The binder covers a mostly loop-built surface on a carbohydrate deacetylase from Carnobacterium. A short helix borders it on one side, and histidines, tyrosines and small residues line much of the rest. The binder is a minibinder of 86 residues, and helices 3 and 4 and the loop between them supply most of its contacts.

Target sequence: MKLIVNADDFGLSKGVNYGIIEAHRSGIVTSTTLMVNMPGFSSAVALAKENPSLGVGIHLVLTAGQPIAENVSSLTDQKTNNFYKKEDYSEKVLVTEVEKEWEAQIQQFKQTGLSMTHIDSHHHVHMNPSLLPLVLKLAEKYQVPLRQSHHDLNTGAKIEELTPTVRHTTNFDAGFYASEATVEKLNQLLQSYQAVESLEIATHPAFIDNDLLALSSYTKKRLDELDILTSNEVKNKIASLGIERINYSQLT

Starting binder sequence: MDKEEVIEFLIEIRELIKNAHLSKKVKKEFFKQLKIIEKLFDTDIKKAIEELKQLKHDVYFASSDEDFNEEVDETIHELIKKLKKS

Here is the predicted structure of the unmutated complex.
């Protein structure tokens, strides 16, 4: 099996950035996705350039912080200019304004000079059936892989059922999270998927800083994820299963 | 752990979902899952635990409200922890 271990939320804060770099340098993380609208953005770009073996994709945002495009008022609360929550999309959000905003986010990424390895999204918003056609269009336009759909109440079909041209892993799993962020859970995922061709596992390692505390309620559990992702036990399990760790630039 | 205590946890989870900022369709699917879980406590506790784990995972994907997601996760985790002790 080929495994992508992605650290989500790169750029959210400096503490998140340094935790992701630690999980890559000393751990099993091979891939990360960058939020371009967050306080840690410039720090993340600098760290990514120092760590060229870390694959860096874009983490499209629609549910945290503020837009970077102008005149996308359907996406935000008018008083705060903050993005609406995921739950409001079908009533308030215009897909044309989402496209404008996500194009702006991708252009911001491209101005860094980093090679964009793939697309995913914060809070998995791209898996919403009203937005999935848009993100498939963006993945085709920029010729990059897209994070595979996860089975849930709000996601559509698997990517291979919708298009023959957008690259993706065979499976994606985000079950390593919160109370399930344990060595036992991670070992179970590795063993359960060992027969599939490729798997992405989502992770959220971080060190904790004040920007993270202000921007997310998922905080101390990120330390547990970091400890597990850097542990010898998990590294030894990957080796014992003969799993090849890759990033999205190596996905065929 | 007695059946009344299990029902109190399920009521708490139901109230969290009821009060969440989620679509009516999504809430209905979660209420259906909770009914299935309740029946499984009478017949197959191990499967009930697996369905509880699936429910908190499904909530995580349905919601961008991290505080709500954490409340559901902690409530379900505590229920599972107590079930494994009995």
């Amino acid at each position: 099996m080929k495994l992508i271990v992605n650290a989500d939320d790169f750029g959210l804060s400096k503490g998140v950035n340094y935790g992701i770099i630690e999980a890559h340098r000393s751990g099993i993380v091979t891939s990360t996705t960058l939020m371009v609208n967050m306080p840690g953005f410039s720090s993340a770009v600098a760290l990514a350039k120092e760590n060229p073996s870390l694959g860096v994709g874009i983490h499209l945002v629609l549910t945290a912080g503020q837009p970077i495009a102008e005149n996308v008022s359907s996406l935000t609360d008018q008083k705060t200019n903050n993005f609406y929550k995921k739950e409001d999309y079908s009533e308030k959000v215009l897909v044309t304004e989402v496209e404008k905003e996500w194009e702006a986010q991708i252009q911001q990424f491209k101005q860094t000079g980093l090679s964009m390895t793939h697309i995913d999204s914060h809070h998995h918003v791209h898996m919403n059936p009203s937005l999935l056609p848009l993100v498939l269009k963006l993945a085709e336009k920029y010729q990059v892989p897209l994070r595979q759909s996860h089975h849930d109440l709000n996601t559509g079909a698997k990517i291979e059922e919708l298009t023959p041209t957008v690259r993706h892993t065979t499976n994606f799993d985000a079950g390593f999270y919160a109370s399930e962020a344990t060595v036992e859970k991670l070992n179970q995922l590795l063993q359960s998927y060992q027969a599939v061709e490729s798997l992405e596992i989502a992770t959220h390692p971080a060190f904790i800083d004040n920007d993270l505390l202000a921007l997310s309620s998922y905080t101390k559990k990120r330390l547990d994820e970091l400890d597990i992702l850097t542990s010898n036990e998990v590294k030894n399990k990957i080796a014992s299963l003969g799993i090849e760790r890759i990033n999205y630039s190596q996905l065929t | 752990m007695d059946k009344e205590e299990v029902i109190e946890f399920l009521i708490e989870i139901r109230e969290l979902i009821k009060n969440a900022h989620l679509s009516k369709k999504v809430k209905k699917e979660f209420f259906k899952q909770l009914k299935i879980i309740e029946k499984l406590f009478d017949t197959d506790i191990k499967k009930a635990i697996e369905e509880l784990k699936q429910l908190k995972h499904d909530v995580y994907f349905a919601s961008s409200d991290e505080d709500f997601n954490e409340e559901v996760d902690e409530t379900i985790h505590e229920l599972i922890k107590k079930l494994k002790k009995s």

Everything below, structures and effects alike, comes from computation; no binding has been measured.

On the target, the covered surface includes Lys86 and Glu87 at the helical edge, the histidines His122 to His124, His150, the loop from Ala174 to Glu180, and Ser216 to Tyr218. In the starting model, binder Phe61 sits at the centre, against His124, Met127, His150, Phe172 and Ala174 of the target. Around it lies a polar ring: binder Lys56 pairs with target Glu180, Glu66 reaches His123 and Ser216, and Asp73 hydrogen-bonds to Ser179. Each step below is compared with the baseline, the best design up to that point.

## Step 1: Lys53Arg and Gln54Lys

The mutations Lys53Arg and Gln54Lys, both on helix 3, give a predicted gain in binding, and both are carried forward. Lys53 lies at the edge of the interface, with only a marginal contact to the target's Glu180, and Gln54 has no lasting contact at all. In the new model neither Arg53 nor Lys54 holds a steady contact either. The contacts therefore do not explain the gain, and the pair cannot be separated.

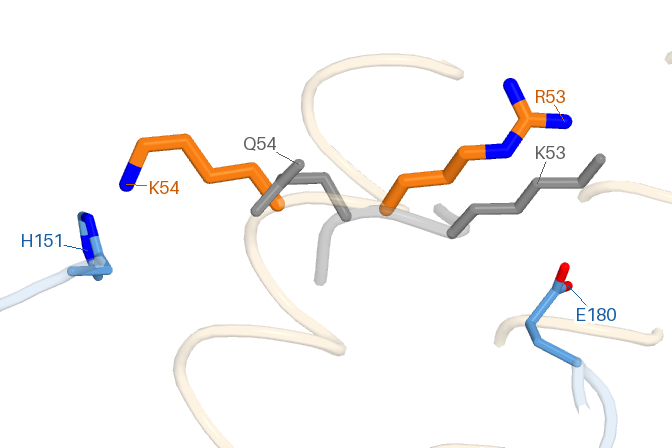
Close-up of Lys53Arg and Gln54Lys near target residues His151 and Glu180, with the old side chains in gray, the new ones in orange and the target's residues in blue. Here and below, any dashes link polar atoms that lie close in one sampled model; the text goes by what most predictions agree on, which may be fewer bonds.

## Step 2: Asp73Tyr and His77Phe

With Asp73Tyr and His77Phe on helix 4, predicted binding is greatly reduced, and the baseline stays as it is. In the baseline, Asp73 hydrogen-bonds to both the side chain and the backbone of target Ser179, while His77 rests against the same serine. The model no longer places the variant reliably, so no new contacts can be read. Two aromatic rings replace two polar side chains here, and losing the aspartate's charge and hydrogen bonds is a likely part of the problem.

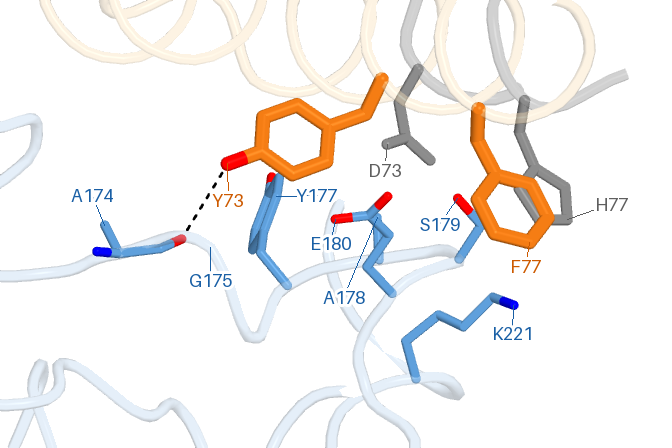
Close-up of Asp73Tyr and His77Phe beside target residues Tyr177, Ala178, Ser179 and Glu180.

## Step 3: Asp58Ser and Ser64Ala

Asp58Ser, on helix 3, and Ser64Ala, in the loop before helix 4, bring a predicted loss, so neither is kept. Asp58 lies against the target's Leu153, and serine leaves only a trace of that contact. Ser64 nestles among target Thr63, Lys86 and His123, and its side chain hydrogen-bonds to the backbone of Lys86. Ala64 stays near Thr63 and His123, and its own backbone bonds to Glu87, but the side-chain bond is gone. Alanine has no hydroxyl to replace it, which may account for some of the loss.

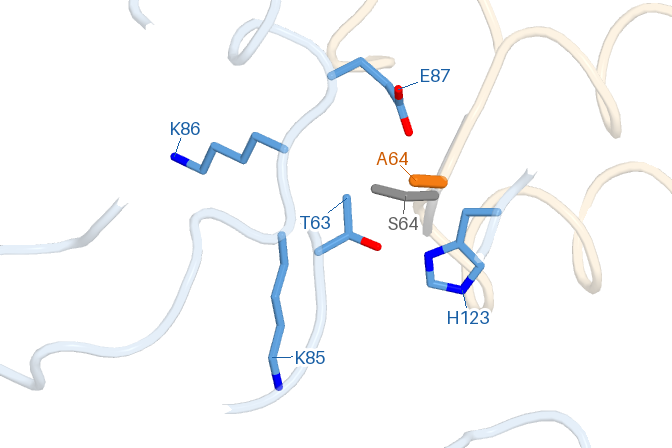
Close-up of Ser64Ala among target residues Thr63, Lys86, Glu87 and His123.

## Step 4: Tyr60His and Glu66Ile

Tyr60His on helix 3 and Glu66Ile on helix 4 together cause a large predicted loss, and the baseline is unchanged. Tyr60 hydrogen-bonds to target His124 and lies against Ala174 and Tyr177. Glu66 hydrogen-bonds to His123 and Ser216, and also to the backbone of Ser217 and Tyr218. The variant has no dependable placement on the target. Isoleucine cannot form the glutamate's hydrogen bonds, a plausible contributor, though the share due to His60 is unknown.

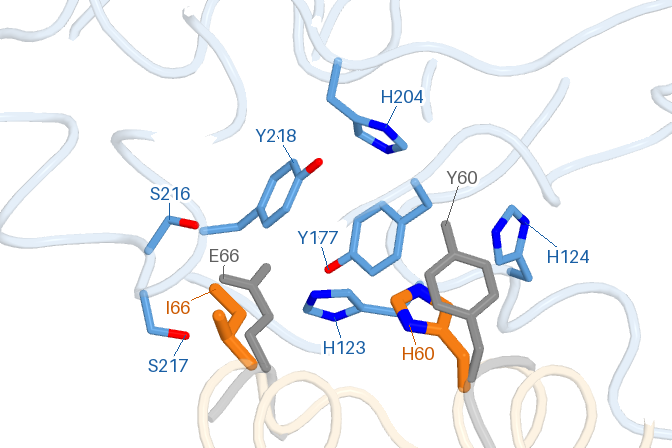
Tyr60His and Glu66Ile laid onto the earlier design's pose, near target residues His123, His124, Tyr177, Ser216 and Ser217.

## Step 5: Asp73Ser

Asp73Ser, made alone, also leaves predicted binding far lower, and Asp73 remains in the baseline. The aspartate's hydrogen bonds to the side chain and backbone of target Ser179 are what is at stake. Serine is polar but shorter and uncharged, and the model finds no trustworthy position for the variant. Because nothing else changes, the loss belongs to this position, and polarity alone appears not to be enough.

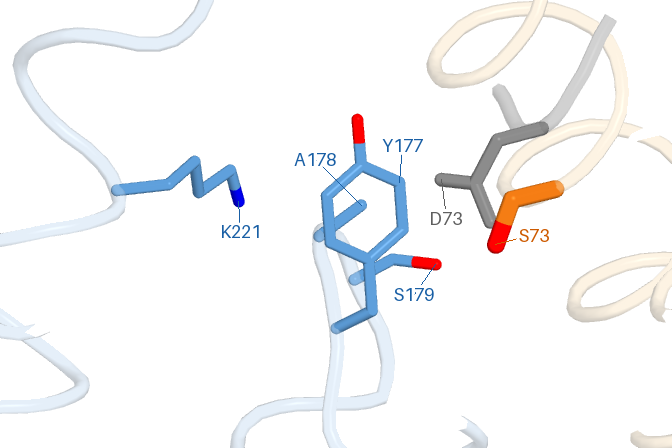
Close-up of Asp73Ser beside target residues Tyr177, Ala178 and Ser179.

## Step 6: Leu22Tyr and Tyr60Asn

Leu22Tyr, in the loop before helix 2, and Tyr60Asn, on helix 3, lead to a large predicted loss; both are dropped. Leu22 only grazes the target's Glu87, whereas Tyr60 has its hydrogen bond to His124 and its contacts with Ala174 and Tyr177. The variant's placement is too uncertain to read. Asparagine is smaller and has no ring, so it probably covers less of the target's Ala174 and Tyr177, but Leu22Tyr may also contribute.

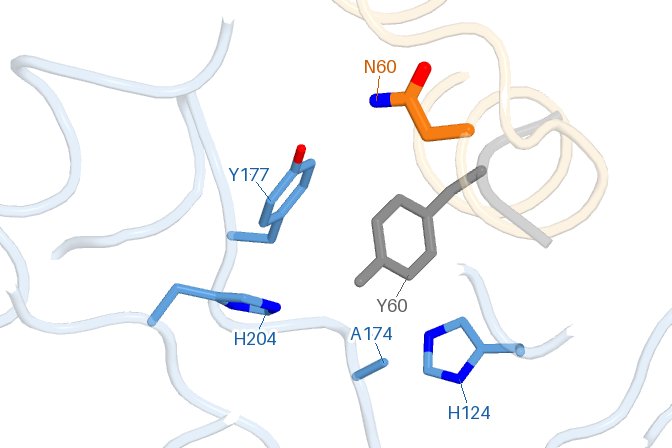
Close-up of Tyr60Asn near target residues His124, Ala174 and Tyr177.

## Step 7: Leu22Ala and His77Gly

Leu22Ala and His77Gly, the latter on helix 4, are predicted to weaken binding severely, and the baseline stands. Leu22 makes little contact with target Glu87, while His77 rests against Ser179. No reliable pose emerges for the variant. Glycine has no side chain with which to cover Ser179, and it also tends to loosen a helix, so it is a reasonable suspect, though not an isolated one.

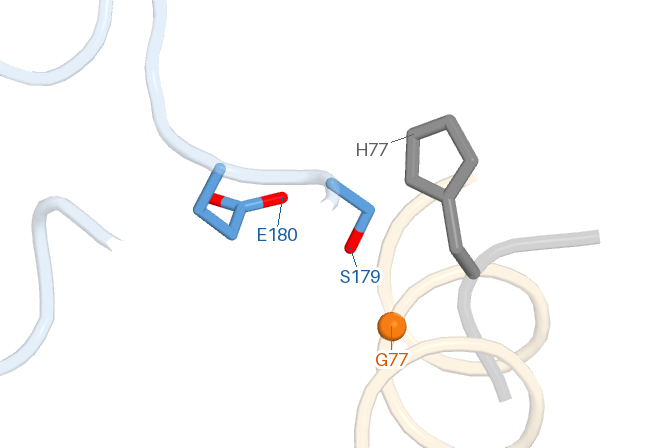
Close-up of His77Gly beside target residues Ser179 and Glu180.

## Step 8: Ser64Pro and Glu66Pro

Ser64Pro and Glu66Pro, at the loop and the start of helix 4, produce another large predicted loss and are not carried forward. Ser64 bonds to the backbone of target Lys86, and Glu66 bonds to His123, Ser216 and the backbone beyond. Proline can do neither through its side chain. The model gives no firm placement for the variant, and the loss of these polar contacts is a likely reason, with the two positions inseparable.

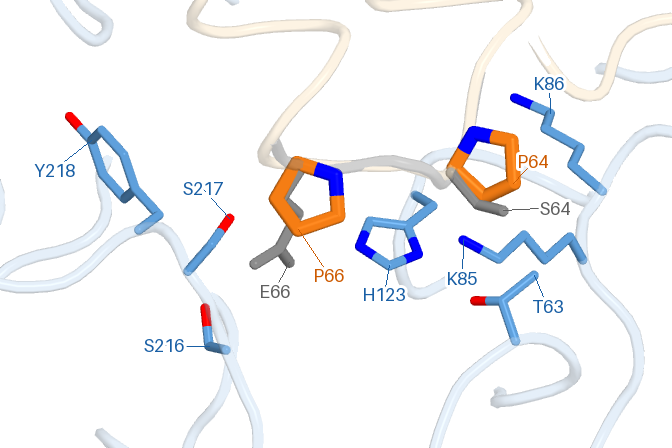
Ser64Pro and Glu66Pro laid onto the earlier design's pose, near target residues Thr63, Lys86, His123, Ser216 and Ser217.

## Step 9: Ser63Ala and Glu70Ala

With Ser63Ala in the loop and Glu70Ala on helix 4, predicted binding is essentially unchanged, and the baseline is kept. Ser63 has only slight contact with target Lys86, and Ala63 does much the same there and at Glu87. Glu70 hydrogen-bonds to the backbone of target Tyr218 and lies against that residue; Ala70 has no steady contact. A backbone hydrogen bond from binder Asp67 to Ser217 also disappears. Since the prediction hardly moves, the contacts of Glu70 seem to be worth little overall.

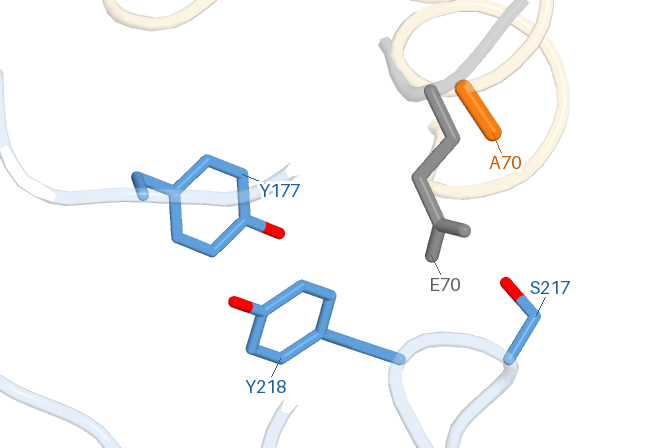
Close-up of Glu70Ala near target residues Tyr177, Ser217 and Tyr218.

## Step 10: Asp58Asn and Glu66Asp

Asp58Asn and Glu66Asp, on helices 3 and 4, result in a large predicted loss, and neither is kept. Asn58 keeps only a faint contact with the target's Leu153. Asp66 has the same charge as Glu66, yet its hydrogen bonds to His123, Ser216 and the nearby backbone are gone, leaving slight contact with His123, Ser216 and Ser217. The shorter side chain probably falls short of these partners, although Asp58Asn may add to the loss.

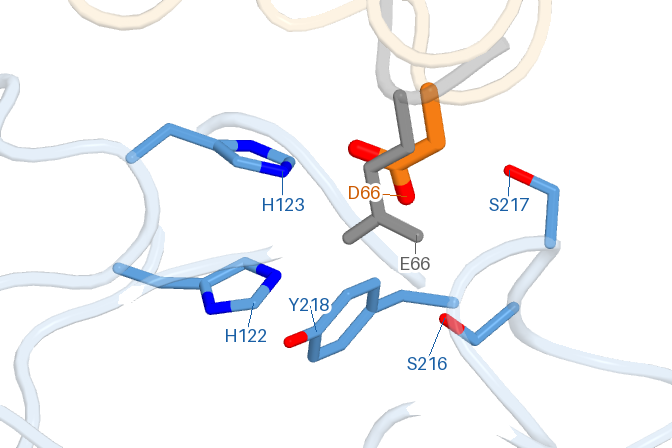
Close-up of Glu66Asp near target residues His122, His123, Ser216, Ser217 and Tyr218.

## Step 11: His57Asn and Tyr60Glu

His57Asn and Tyr60Glu, both on helix 3, are predicted to reduce binding greatly, so the baseline holds. His57 lies against target His150, and Tyr60 spans His124, Ala174 and Tyr177. The variant cannot be placed with confidence. A charged glutamate is a poor substitute for an aromatic ring beside alanine and tyrosine, which may explain part of the result.

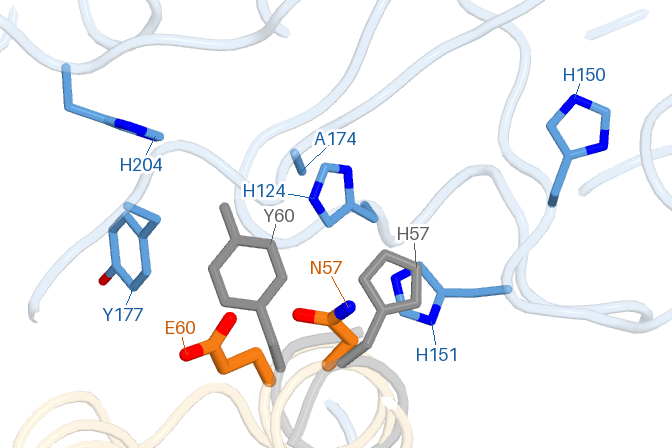
Close-up of His57Asn and Tyr60Glu near target residues His124, His150, Ala174 and Tyr177.

## Step 12: Glu70Leu

Glu70Leu, a single mutation on helix 4, gives a large predicted gain and becomes part of the baseline. Glu70's hydrogen bond to the backbone of target Tyr218 is lost, as is the backbone bond from binder Asp67 to Ser217. In exchange, Leu70 lies against Tyr177, Ser217 and Tyr218. A greasy side chain between two tyrosines probably repays the lost polar contacts. Alanine at this position, tried along with Ser63Ala, is too small to make the same contacts.

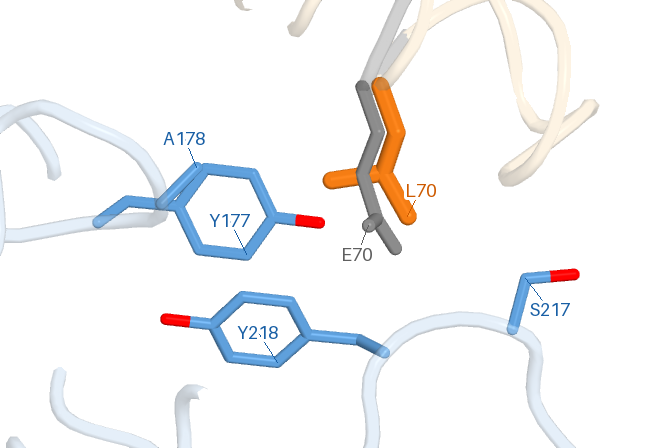
Close-up of Glu70Leu among target residues Tyr177, Ala178, Ser217 and Tyr218.

## Step 13: His57Ile and Tyr60Met

With His57Ile and Tyr60Met on helix 3, predicted binding is improved, and both mutations join the baseline. Ile57 still lies against target His150 but gives up the hydrogen bond of His57. Met60 loses the bond to His124 and settles against Ala174 and Tyr177. Elsewhere, binder Lys54 now meets Asp152 and hydrogen-bonds to Asn154, and Asp73 touches Ala178. The likely reason is that nonpolar side chains suit this stretch, but the pair hides each mutation's share.

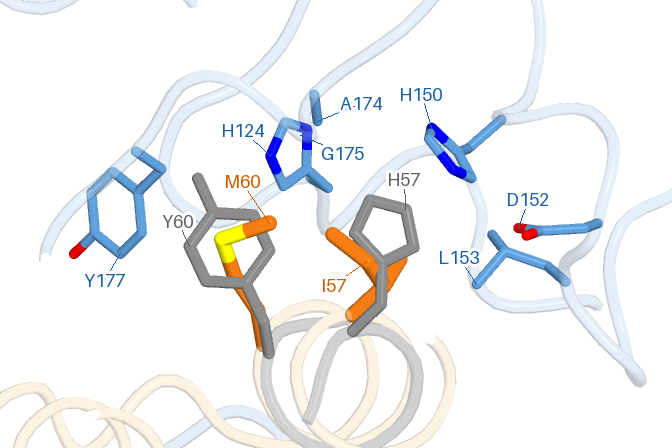
Close-up of His57Ile and Tyr60Met near target residues His124, His150, Ala174 and Tyr177.

## Step 14: Leu22Glu and Glu66Thr

Leu22Glu and Glu66Thr bring a large predicted loss, and the baseline does not move. Leu22 has little contact with target Glu87, while Glu66 keeps its hydrogen bonds to His123, Ser216 and the backbone of Ser217. No secure pose is found for the variant. Threonine is shorter than glutamate and uncharged, so it probably cannot replace those bonds; a second acidic residue near Glu87 may not help either.

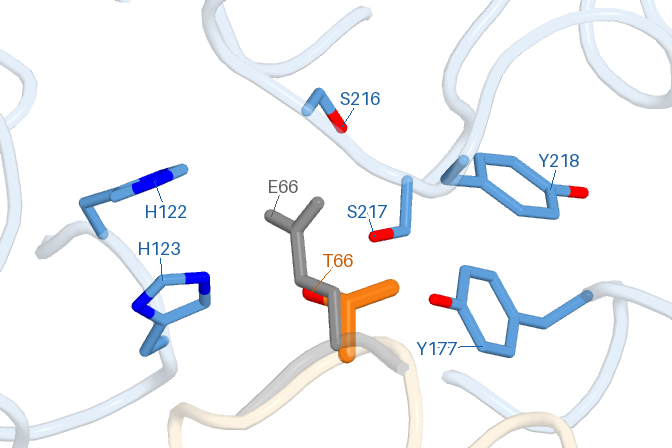
Close-up of Glu66Thr near target residues His122, His123, Ser216, Ser217 and Tyr218.

## Step 15: Asp58Gln and Ser64Thr

Asp58Gln and Ser64Thr give a predicted loss, and neither is adopted. Gln58 loses the light contacts of Asp58 with target Asp152, Leu153 and Asn154. Thr64 stays near Thr63 and His123 but leaves Lys86 for Tyr89, and its side chain bonds to the backbone of Lys85 instead. Binder His21 and Ser23 gain hydrogen bonds, to the backbone of Lys86 and to Asp88. Against that, Arg53 loses its salt bridge with Glu180, and Lys54 its contacts with Asp152. Losing these opposite-charge contacts may outweigh the gains.

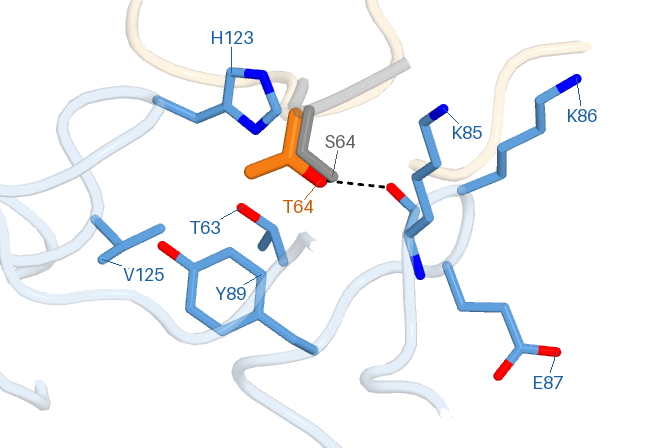
Close-up of Ser64Thr among target residues Thr63, Lys85, Lys86, Tyr89 and His123.

## The final design

The best design is the baseline from step 13, which carries Lys53Arg, Gln54Lys, His57Ile, Tyr60Met and Glu70Leu. Its predicted binding is far better than that of the starting design, and its modelled interface is confident.

Final binder sequence: MDKEEVIEFLIEIRELIKNAHLSKKVKKEFFKQLKIIEKLFDTDIKKAIEELRKLKIDVMFASSDEDFNLEVDETIHELIKKLKKS

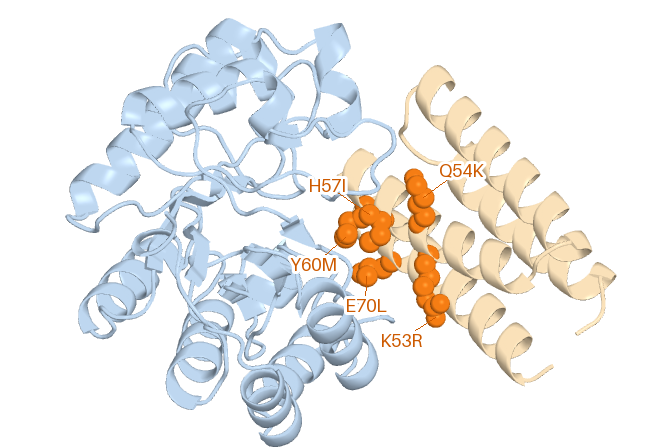
The whole final complex, with the target in pale blue, the binder in pale orange and the side chains that differ from the start shown as orange spheres.

## What this target wants from a binder

The predictions favor a nonpolar core held in place by a few exact polar contacts. Phe61, never varied, fills the centre of the modelled interface. Position 70 favors a leucine against target Tyr177 and Tyr218, the clearest gain because it is made alone. Position 60 seems to want a sizeable, largely nonpolar side chain: methionine appears in an improved pair, while histidine, asparagine and glutamate all appear in pairs with large losses. Isoleucine at 57 goes with the same improved pair, so its own value is uncertain.

Aspartate at 73 is worth keeping for Ser179, since serine alone is predicted to be very costly. Glutamate at 66 looks equally important for His123 and Ser216: isoleucine, proline, aspartate and threonine all coincide with large losses, though always beside a second mutation. Serine at 64 is also best left alone, with the same doubt. Positive charge at 53, 54 and 56 suits target Asp152 and Glu180.

The predictions advise against shortening or neutralizing the acidic residues at 66 and 73, and against polar replacements at 60. Changes at 22, 58 and 77 have only accompanied losses, but never alone, so their own effects remain open.